A small helical binder for a bacterial TIR domain-containing protein

Picture a tyrosine on a protein surface, offering a ring to lean against and a hydroxyl for hydrogen bonds. It belongs to our target, a TIR domain-containing protein from Bacillales, and our starting point is a 77-residue minibinder modelled against it. Every structure and outcome here is computed, and none has been measured.

Here is the target: MWRMPYMNKKIIRKTSSQFRRISAQFLSMESEEEFNFLEDLLNFIDGDVILSDYIKKCSINQYDIAATISEKPTWRPLVLPSGIEQVVSYVYQLLNYFKENPNKFRGMVLYYTSDKSYREKYQAFTRKTVAPFINYLLNYLEVCLIDADIDDSNEQNKNTKVFLSYCSKDSAIADIVDTQLQEVLIPYGIYISRDERDVMYKESFKDFMNSIEEHDFVVMIVSDSYLKSRPCMYEVLEIMKNRKYEKKMLFIVLSENERPFYKGIDDDFLVGANVYNVAGRIAYAKYWAREESNLQELIQSIDSPLNTIEPIKELKIIKKILMDIDEFTSMLADRKGISFQKMKESNFAPIIELLVSV

And here is the starting binder: RKYTLKDVKKLEELKEEYKDEDPNFLEPAQEFLERFKESVENPDSSDKEVKTNFNMFVDFMMSQDDDFKEKAKKALQ

Predicted structure:
Amino acid sequence: MWRMPYMNKKIIRKTSSQFRRISAQFLSMESEEEFNFLEDLLNFIDGDVILSDYIKKCSINQYDIAATISEKPTWRPLVLPSGIEQVVSYVYQLLNYFKENPNKFRGMVLYYTSDKSYREKYQAFTRKTVAPFINYLLNYLEVCLIDADIDDSNEQNKNTKVFLSYCSKDSAIADIVDTQLQEVLIPYGIYISRDERDVMYKESFKDFMNSIEEHDFVVMIVSDSYLKSRPCMYEVLEIMKNRKYEKKMLFIVLSENERPFYKGIDDDFLVGANVYNVAGRIAYAKYWAREESNLQELIQSIDSPLNTIEPIKELKIIKKILMDIDEFTSMLADRKGISFQKMKESNFAPIIELLVSV
Amino acid sequence: RKYTLKDVKKLEELKEEYKDEDPNFLEPAQEFLERFKESVENPDSSDKEVKTNFNMFVDFMMSQDDDFKEKAKKALQ
């Protein structure tokens, strides 16, 4: 997704105000005597950096305007293409064709509807064909203004970000947390950034933690899948040994109550991280012990020593996880983990308290 | 009344010079001419309505032939 560089809100507001005035003038067209309103509209769009750049982004399709006009049924409006960008591109090309062919514009408008007055025919054209285009350009300017407001808020709270870190299997929950937490963080001018941990080509978690600013904060989503993930667990356990990074982290612990947000999962698939009782924590220790044993057996079955190098590295990872898993799940239960239900009920107060306490 | 049925006949004859044009042009052209004719024939039509229908016919024909307005003036002299 392309995002505009930082833009001055004053410039965007000026463009929006001027474009509304020029557009209202165009939409008031009642006869060919106001043909200059079409020229004024296009000259404004082409001379404005924001609108002209947007038009260029939308101009993927080339339309045969002359053919479209010649094939138009008598007394019926032109048919607009489906999609916002397609309408923007089509109408822009249509208006430029008419700017270069004023007689064709006059002819087309006169048979645009069966209405009996010039005013009705010109108003039908501007309302039905051009107004959607104008409204899409106005909506784009509003999006630019919203983005500029977000950027200004971030400047006021200089460099504070909350990073949402999660496994790809938990993306549906991450979407919910992202949306709901961002609503709470907006008054503080704080921006959420997503970090999906097990995505191919993702930088290591250590490199990620080194790249963030000192006052930034990381919220981790912990599910059954997370606690059973070799890459997620290896990296978080290494990071948690360093007090510098440990202080920046808080964990949202999922339960089976979050199961309805998951799609296409089997009945035996577990969502919740059962860390709040001893039996649940022992089950994770048993899981990793079983993973160690199973991989060890597979390594012993390999005929060639050269084919054991990568499996042995994986076995070392599992051994490190097994060593630390009980302490980690106890830490989640005792102090760093907060259930998703508690986060929702408190409107994310534990996260806010950490941000404000700095 | 500024326009008469004689004027309508002259415009019908002038329009025949375009008989080989695209049907998508000729069909609306004929409908504009019929609207003008109907407004000339109707004694309840205002002078403004008759003039508007004349102007629309001429304006539509000019979408195909830039010279039509002058041709119409000559035909109606």

That tyrosine is the target's Y118. From the binder's third helix, T52, N55, M56 and D59 gather around it, while F60 rests on the target's G107, L110 and Y111. The binder's second helix covers the target's W75 with E31 and F32, and in a binder loop, D66 hydrogen bonds to the target's N103. A script chooses the mutations, and each trial is compared with the parent sequence, meaning the best design so far.

Trial 1 changes R to N at position 35, T to D at position 52 and Q to F at position 64. In the model, this variant binds about as favorably as the parent sequence. Losing R35 removes a positive charge near the target's K121, but also a hydrogen bond to the backbone of its S114. Position 52 lets go of Y118, F64 finds no steady partner, and the binder's F25 settles against the target's Y111. Gains and losses may cancel, and the parent sequence stays.

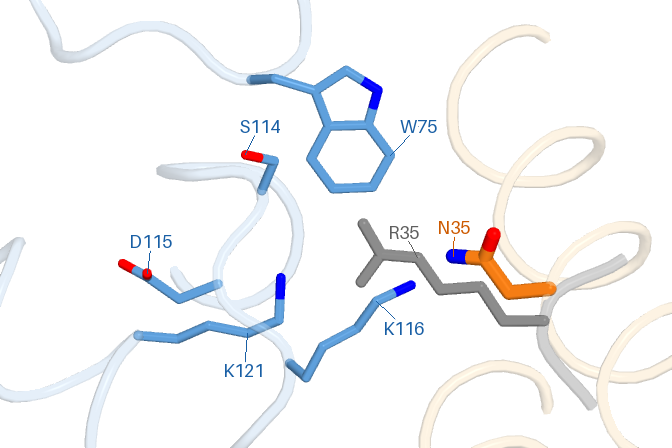
R to N at position 35 near the target's S114, K116 and K121, with the old side chain gray, the new one orange and target residues blue. These views use one predicted model apiece and draw its polar contacts as dashes; the discussion ignores those that don't recur across predictions.

Trial 2 brings N to H at position 24, D to N at position 59, Q to E at position 64 and D to Q at position 66. The variant is predicted to associate far less readily, with no reliable placement on the target. N24, D59 and D66 had hydrogen bonded to the target's S70 backbone, Y118 and N103, respectively. Disturbing them together could be costly, but we cannot single one out.

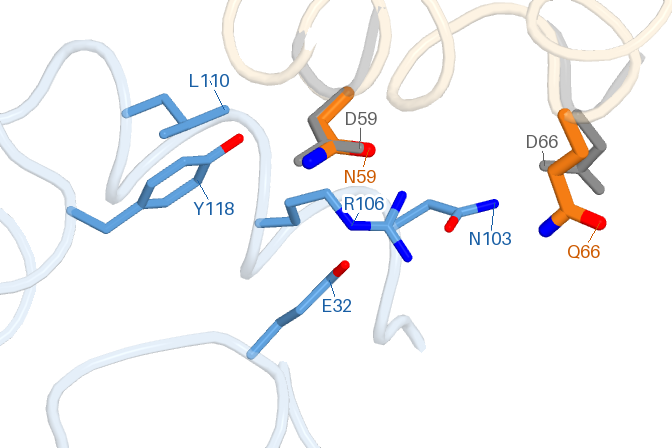
D to N at position 59 and D to Q at position 66, overlaid on the earlier pose near the target's Y118 and N103.

Trial 3 works on the third helix: N to Y at position 55, M to E at position 56, D to W at position 59 and F to H at position 60. Predicted affinity falls sharply, and the model cannot settle on a complex. M56 and F60 supplied nonpolar packing, so charged or polar replacements plausibly fit badly, and the new rings may crowd the target's Y118.

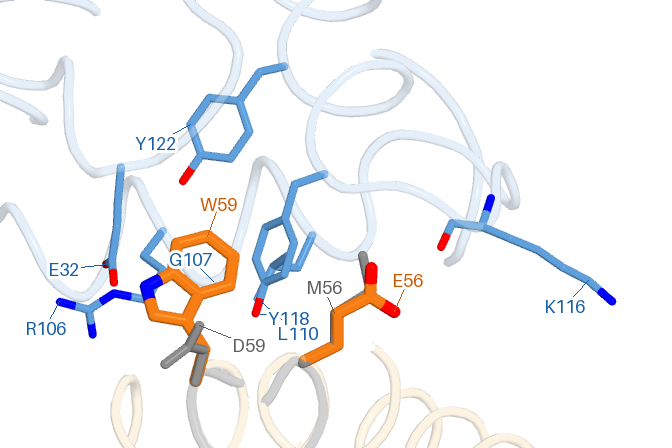
M to E at position 56 and D to W at position 59, overlaid on the earlier pose around the target's L110 and Y118.

Trial 4 is N to R at position 53. Against the parent sequence, computed binding is weaker. Neither side chain holds a steady target contact, yet the binder shifts and its N55 backbone loses the hydrogen bond to Y118. The contacts do not tell us why it moves.

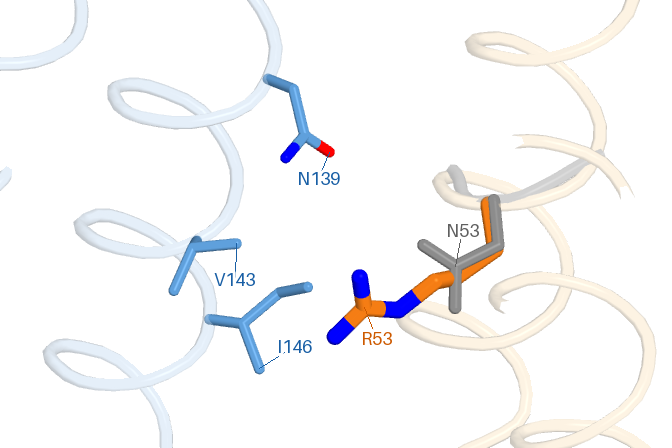
N to R at position 53, with the old binder overlaid on the new pose and the target's N139, V143 and I146 drawn.

Trial 5 tries D to Y at position 59. This greatly weakens the modelled association and leaves no trustworthy pose. The aspartate sat uncomfortably near the target's negative E32, but it also lay against R106 and hydrogen bonded to Y118. A tyrosine may be too bulky for that job.

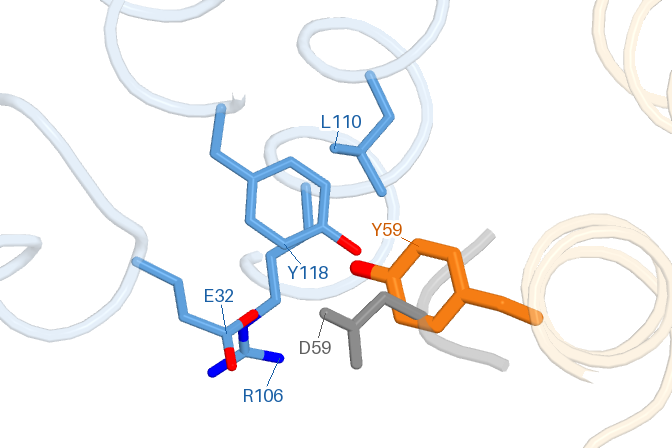
D to Y at position 59, among the target's E32, R106, L110 and Y118.

Trial 6 makes it D to S at position 59. In the model, the variant binds far less favorably, again without a dependable pose. Serine may be too short to reach the target's Y118. Removing the negative charge is apparently not enough, and we keep the parent sequence.

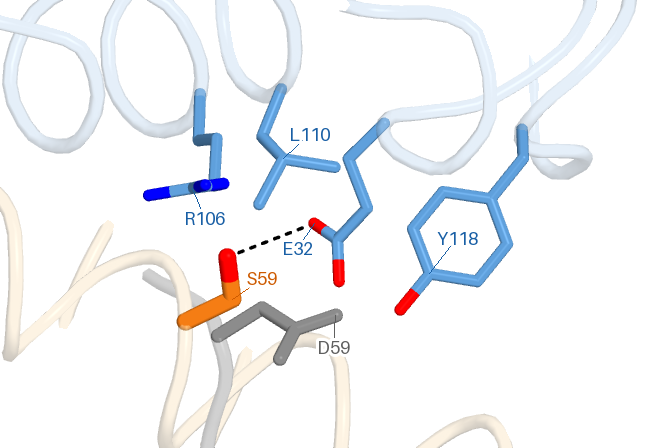
D to S at position 59, with the target's E32, R106, L110 and Y118.

Trial 7 combines N to R at position 24, R to H at position 35 and S to N at position 63. The variant is expected to associate much less readily, and its placement is uncertain. Position 35 has changed before without much cost, so suspicion leans toward N24, with its bond to the target's backbone, or S63, which grazes the target's G107 and may have little room. Neither is tested alone.

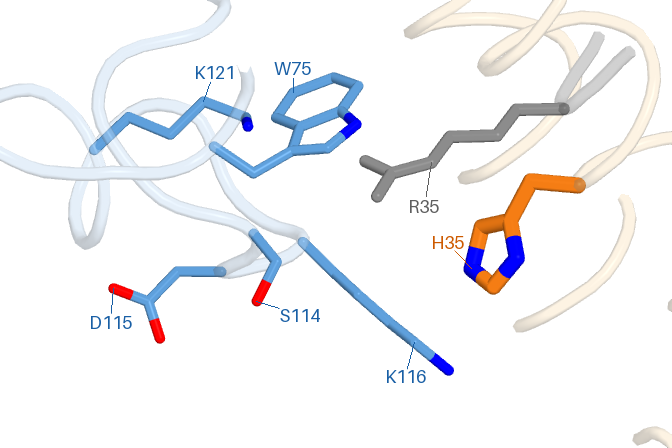
R to H at position 35, near the target's W75, S114 and K121.

Trial 8 is E to I at position 27. Predicted affinity stays about where it was. Both side chains only brush the target's T74, so the added nonpolar surface seems to find little to cover. The parent sequence stands.

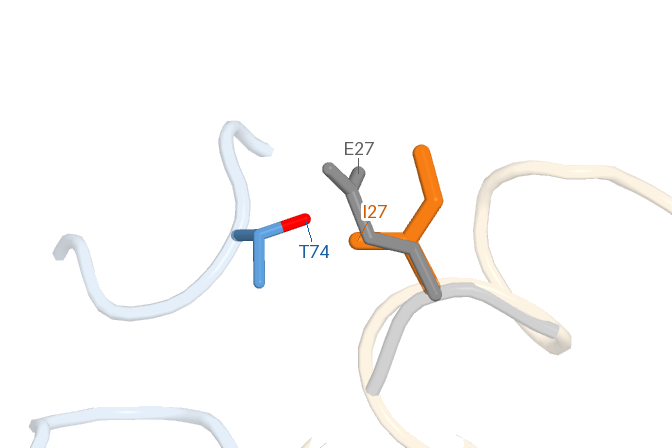
E to I at position 27, beside the target's T74.

Trial 9 introduces N to E at position 24, E to M at position 31, F to L at position 60 and D to E at position 66. Computed binding is far weaker, with no convincing arrangement of the two proteins. The original residues met the target's S70, W75, Y111 and N103, respectively. Even conservative swaps alter shape and reach, though any of these mutations could be responsible.

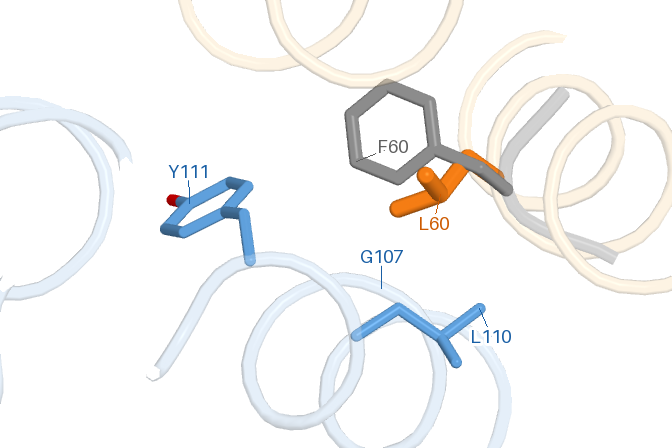
F to L at position 60, overlaid on the earlier pose against the target's G107, L110 and Y111.

Trial 10 is F to K at position 25. The mutation strengthens the predicted association, and this becomes the parent sequence. The phenylalanine had no steady partner, whereas the lysine lies against the target's S70 and hydrogen bonds to its backbone. The binder's E27 also gains a bond to the target's T74. These polar contacts seem to outweigh the loss of R35's bond to the target's S114 and of F60's packing on G107 and L110.

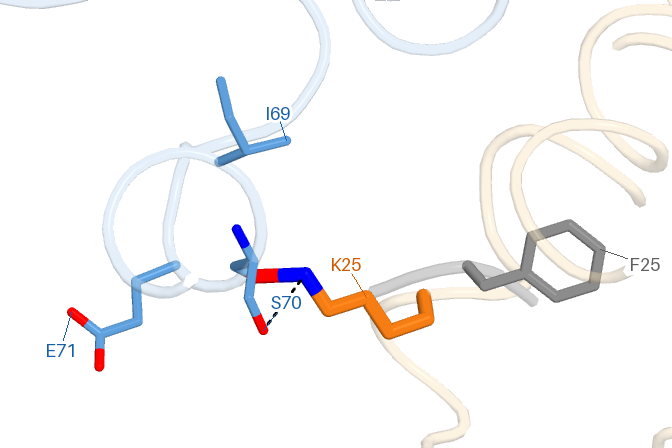
F to K at position 25, next to the target's I69, S70 and E71.

Trial 11 changes T to D at position 52, D to Q at position 59 and K to E at position 69. In the model, the variant binds more favorably, and all three mutations carry forward. Q59 keeps the hydrogen bond to Y118, packs against it, and also bonds to the target's E32. A neutral amide can donate to that carboxylate, which aspartate normally cannot, and it reaches farther than serine or asparagine. That is an attractive explanation, but the mutation is not isolated. D52 packs on Y118 as threonine did, and position 69 stays clear of the target.

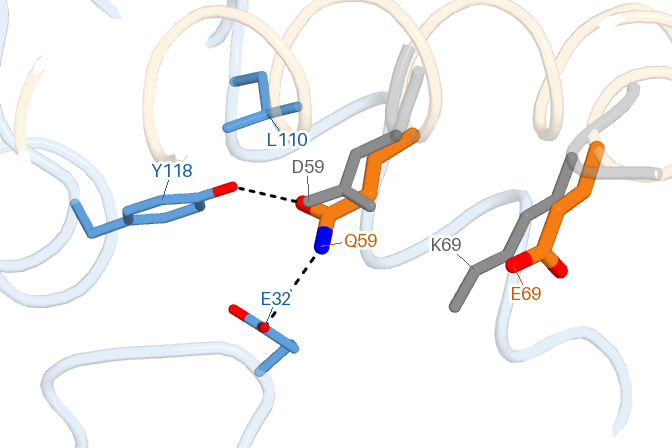
D to Q at position 59 and K to E at position 69, with the target's E32, L110 and Y118.

Trial 12 is D to S at position 66. The variant is predicted to associate far less readily than its parent sequence. Serine merely skims the target's N103, where aspartate made a hydrogen bond, and elsewhere the binder's E27 and M56 lose contact with the target's W75 and K121, respectively. The short carboxylate probably anchors the wider interface, which would also fit the results with glutamine and glutamate here.

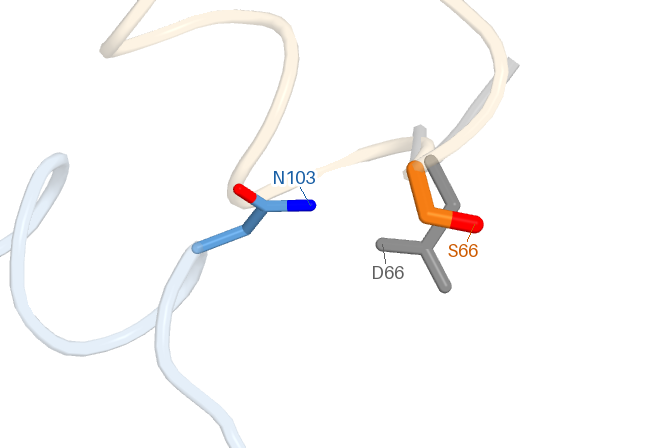
D to S at position 66, facing the target's N103.

Trial 13 brings E to Q at position 31, R to D at position 35, N to D at position 42 and N to R at position 53. Predicted affinity improves, giving us a new parent sequence. Reversing the charge at position 35 trades a likely repulsion from the target's K121 for a salt bridge with its K116. R53 packs on that same lysine and hydrogen bonds to its backbone. Remember that this arginine hurt on its own earlier, so its value may depend on its surroundings. Q31 still lies on W75, and D42 has no steady partner. Elsewhere in the binder, N24 regains the target's S70 backbone and F60 its G107, while E27 releases T74. The credit belongs to the set.

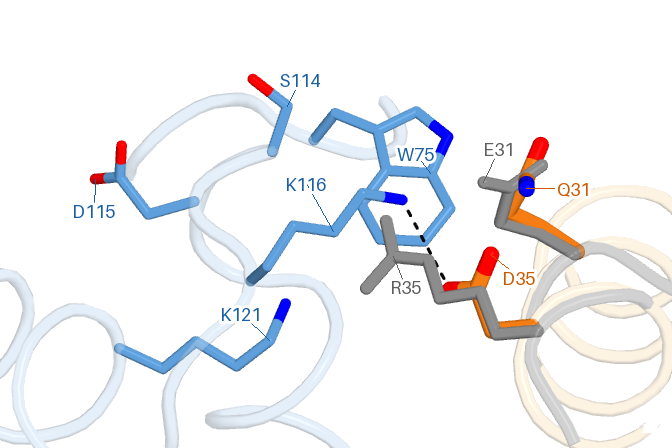
R to D at position 35 and E to Q at position 31, near the target's W75, K116 and K121.

Trial 14 applies D to V at position 52, R to Q at position 53, N to L at position 55 and D to Q at position 66. Computed binding is far weaker, and no credible pose emerges. The mutations replace residues touching the target's Y118, K116 and N103. Losing D66 could be enough, given the serine result, though the others may contribute.

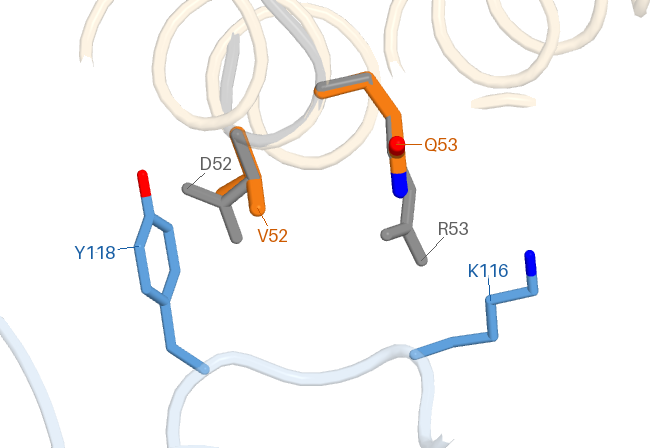
D to V at position 52 and R to Q at position 53, overlaid on the earlier pose beside the target's K116 and Y118.

The best design, then, comes from trial 13 and carries the mutations of trials 10 and 11 as well. It is predicted to bind far better than the start, with a confidently modelled interface.

Here is its sequence: RKYTLKDVKKLEELKEEYKDEDPNKLEPAQQFLEDFKESVEDPDSSDKEVKDRFNMFVQFMMSQDDDFEEKAKKALQ

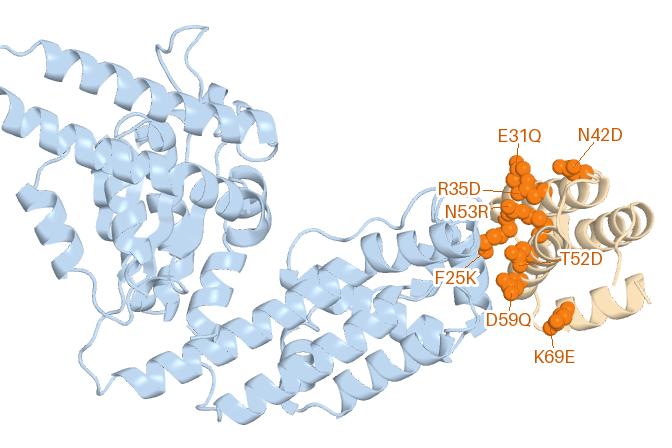
The whole final complex, with the target pale blue, the binder pale orange and side chains that differ from the start as orange spheres.

So what does this target want? Around its Y118, the predictions favor nonpolar packing from the binder's M56 and a side chain at position 59 that can hydrogen bond to the tyrosine. The best design uses glutamine, though its bond to the target's E32 does not persist in the final model. The target's W75, L110 and Y111 are covered by the binder's P28, F32 and F60, with E27 and Q31 also meeting the tryptophan. At the polar edges, the predictions favor aspartate at position 66 for the target's N103 and asparagine at position 24 for its S70 backbone. They prefer lysine to phenylalanine at position 25, where it ends up against Y111. Near the target's K116, they favor D35 and R53 as part of a combination.

What the predictions argue against is a large ring or a tiny side chain at position 59, giving up the aspartate at position 66, and replacing several well-placed interface residues at once.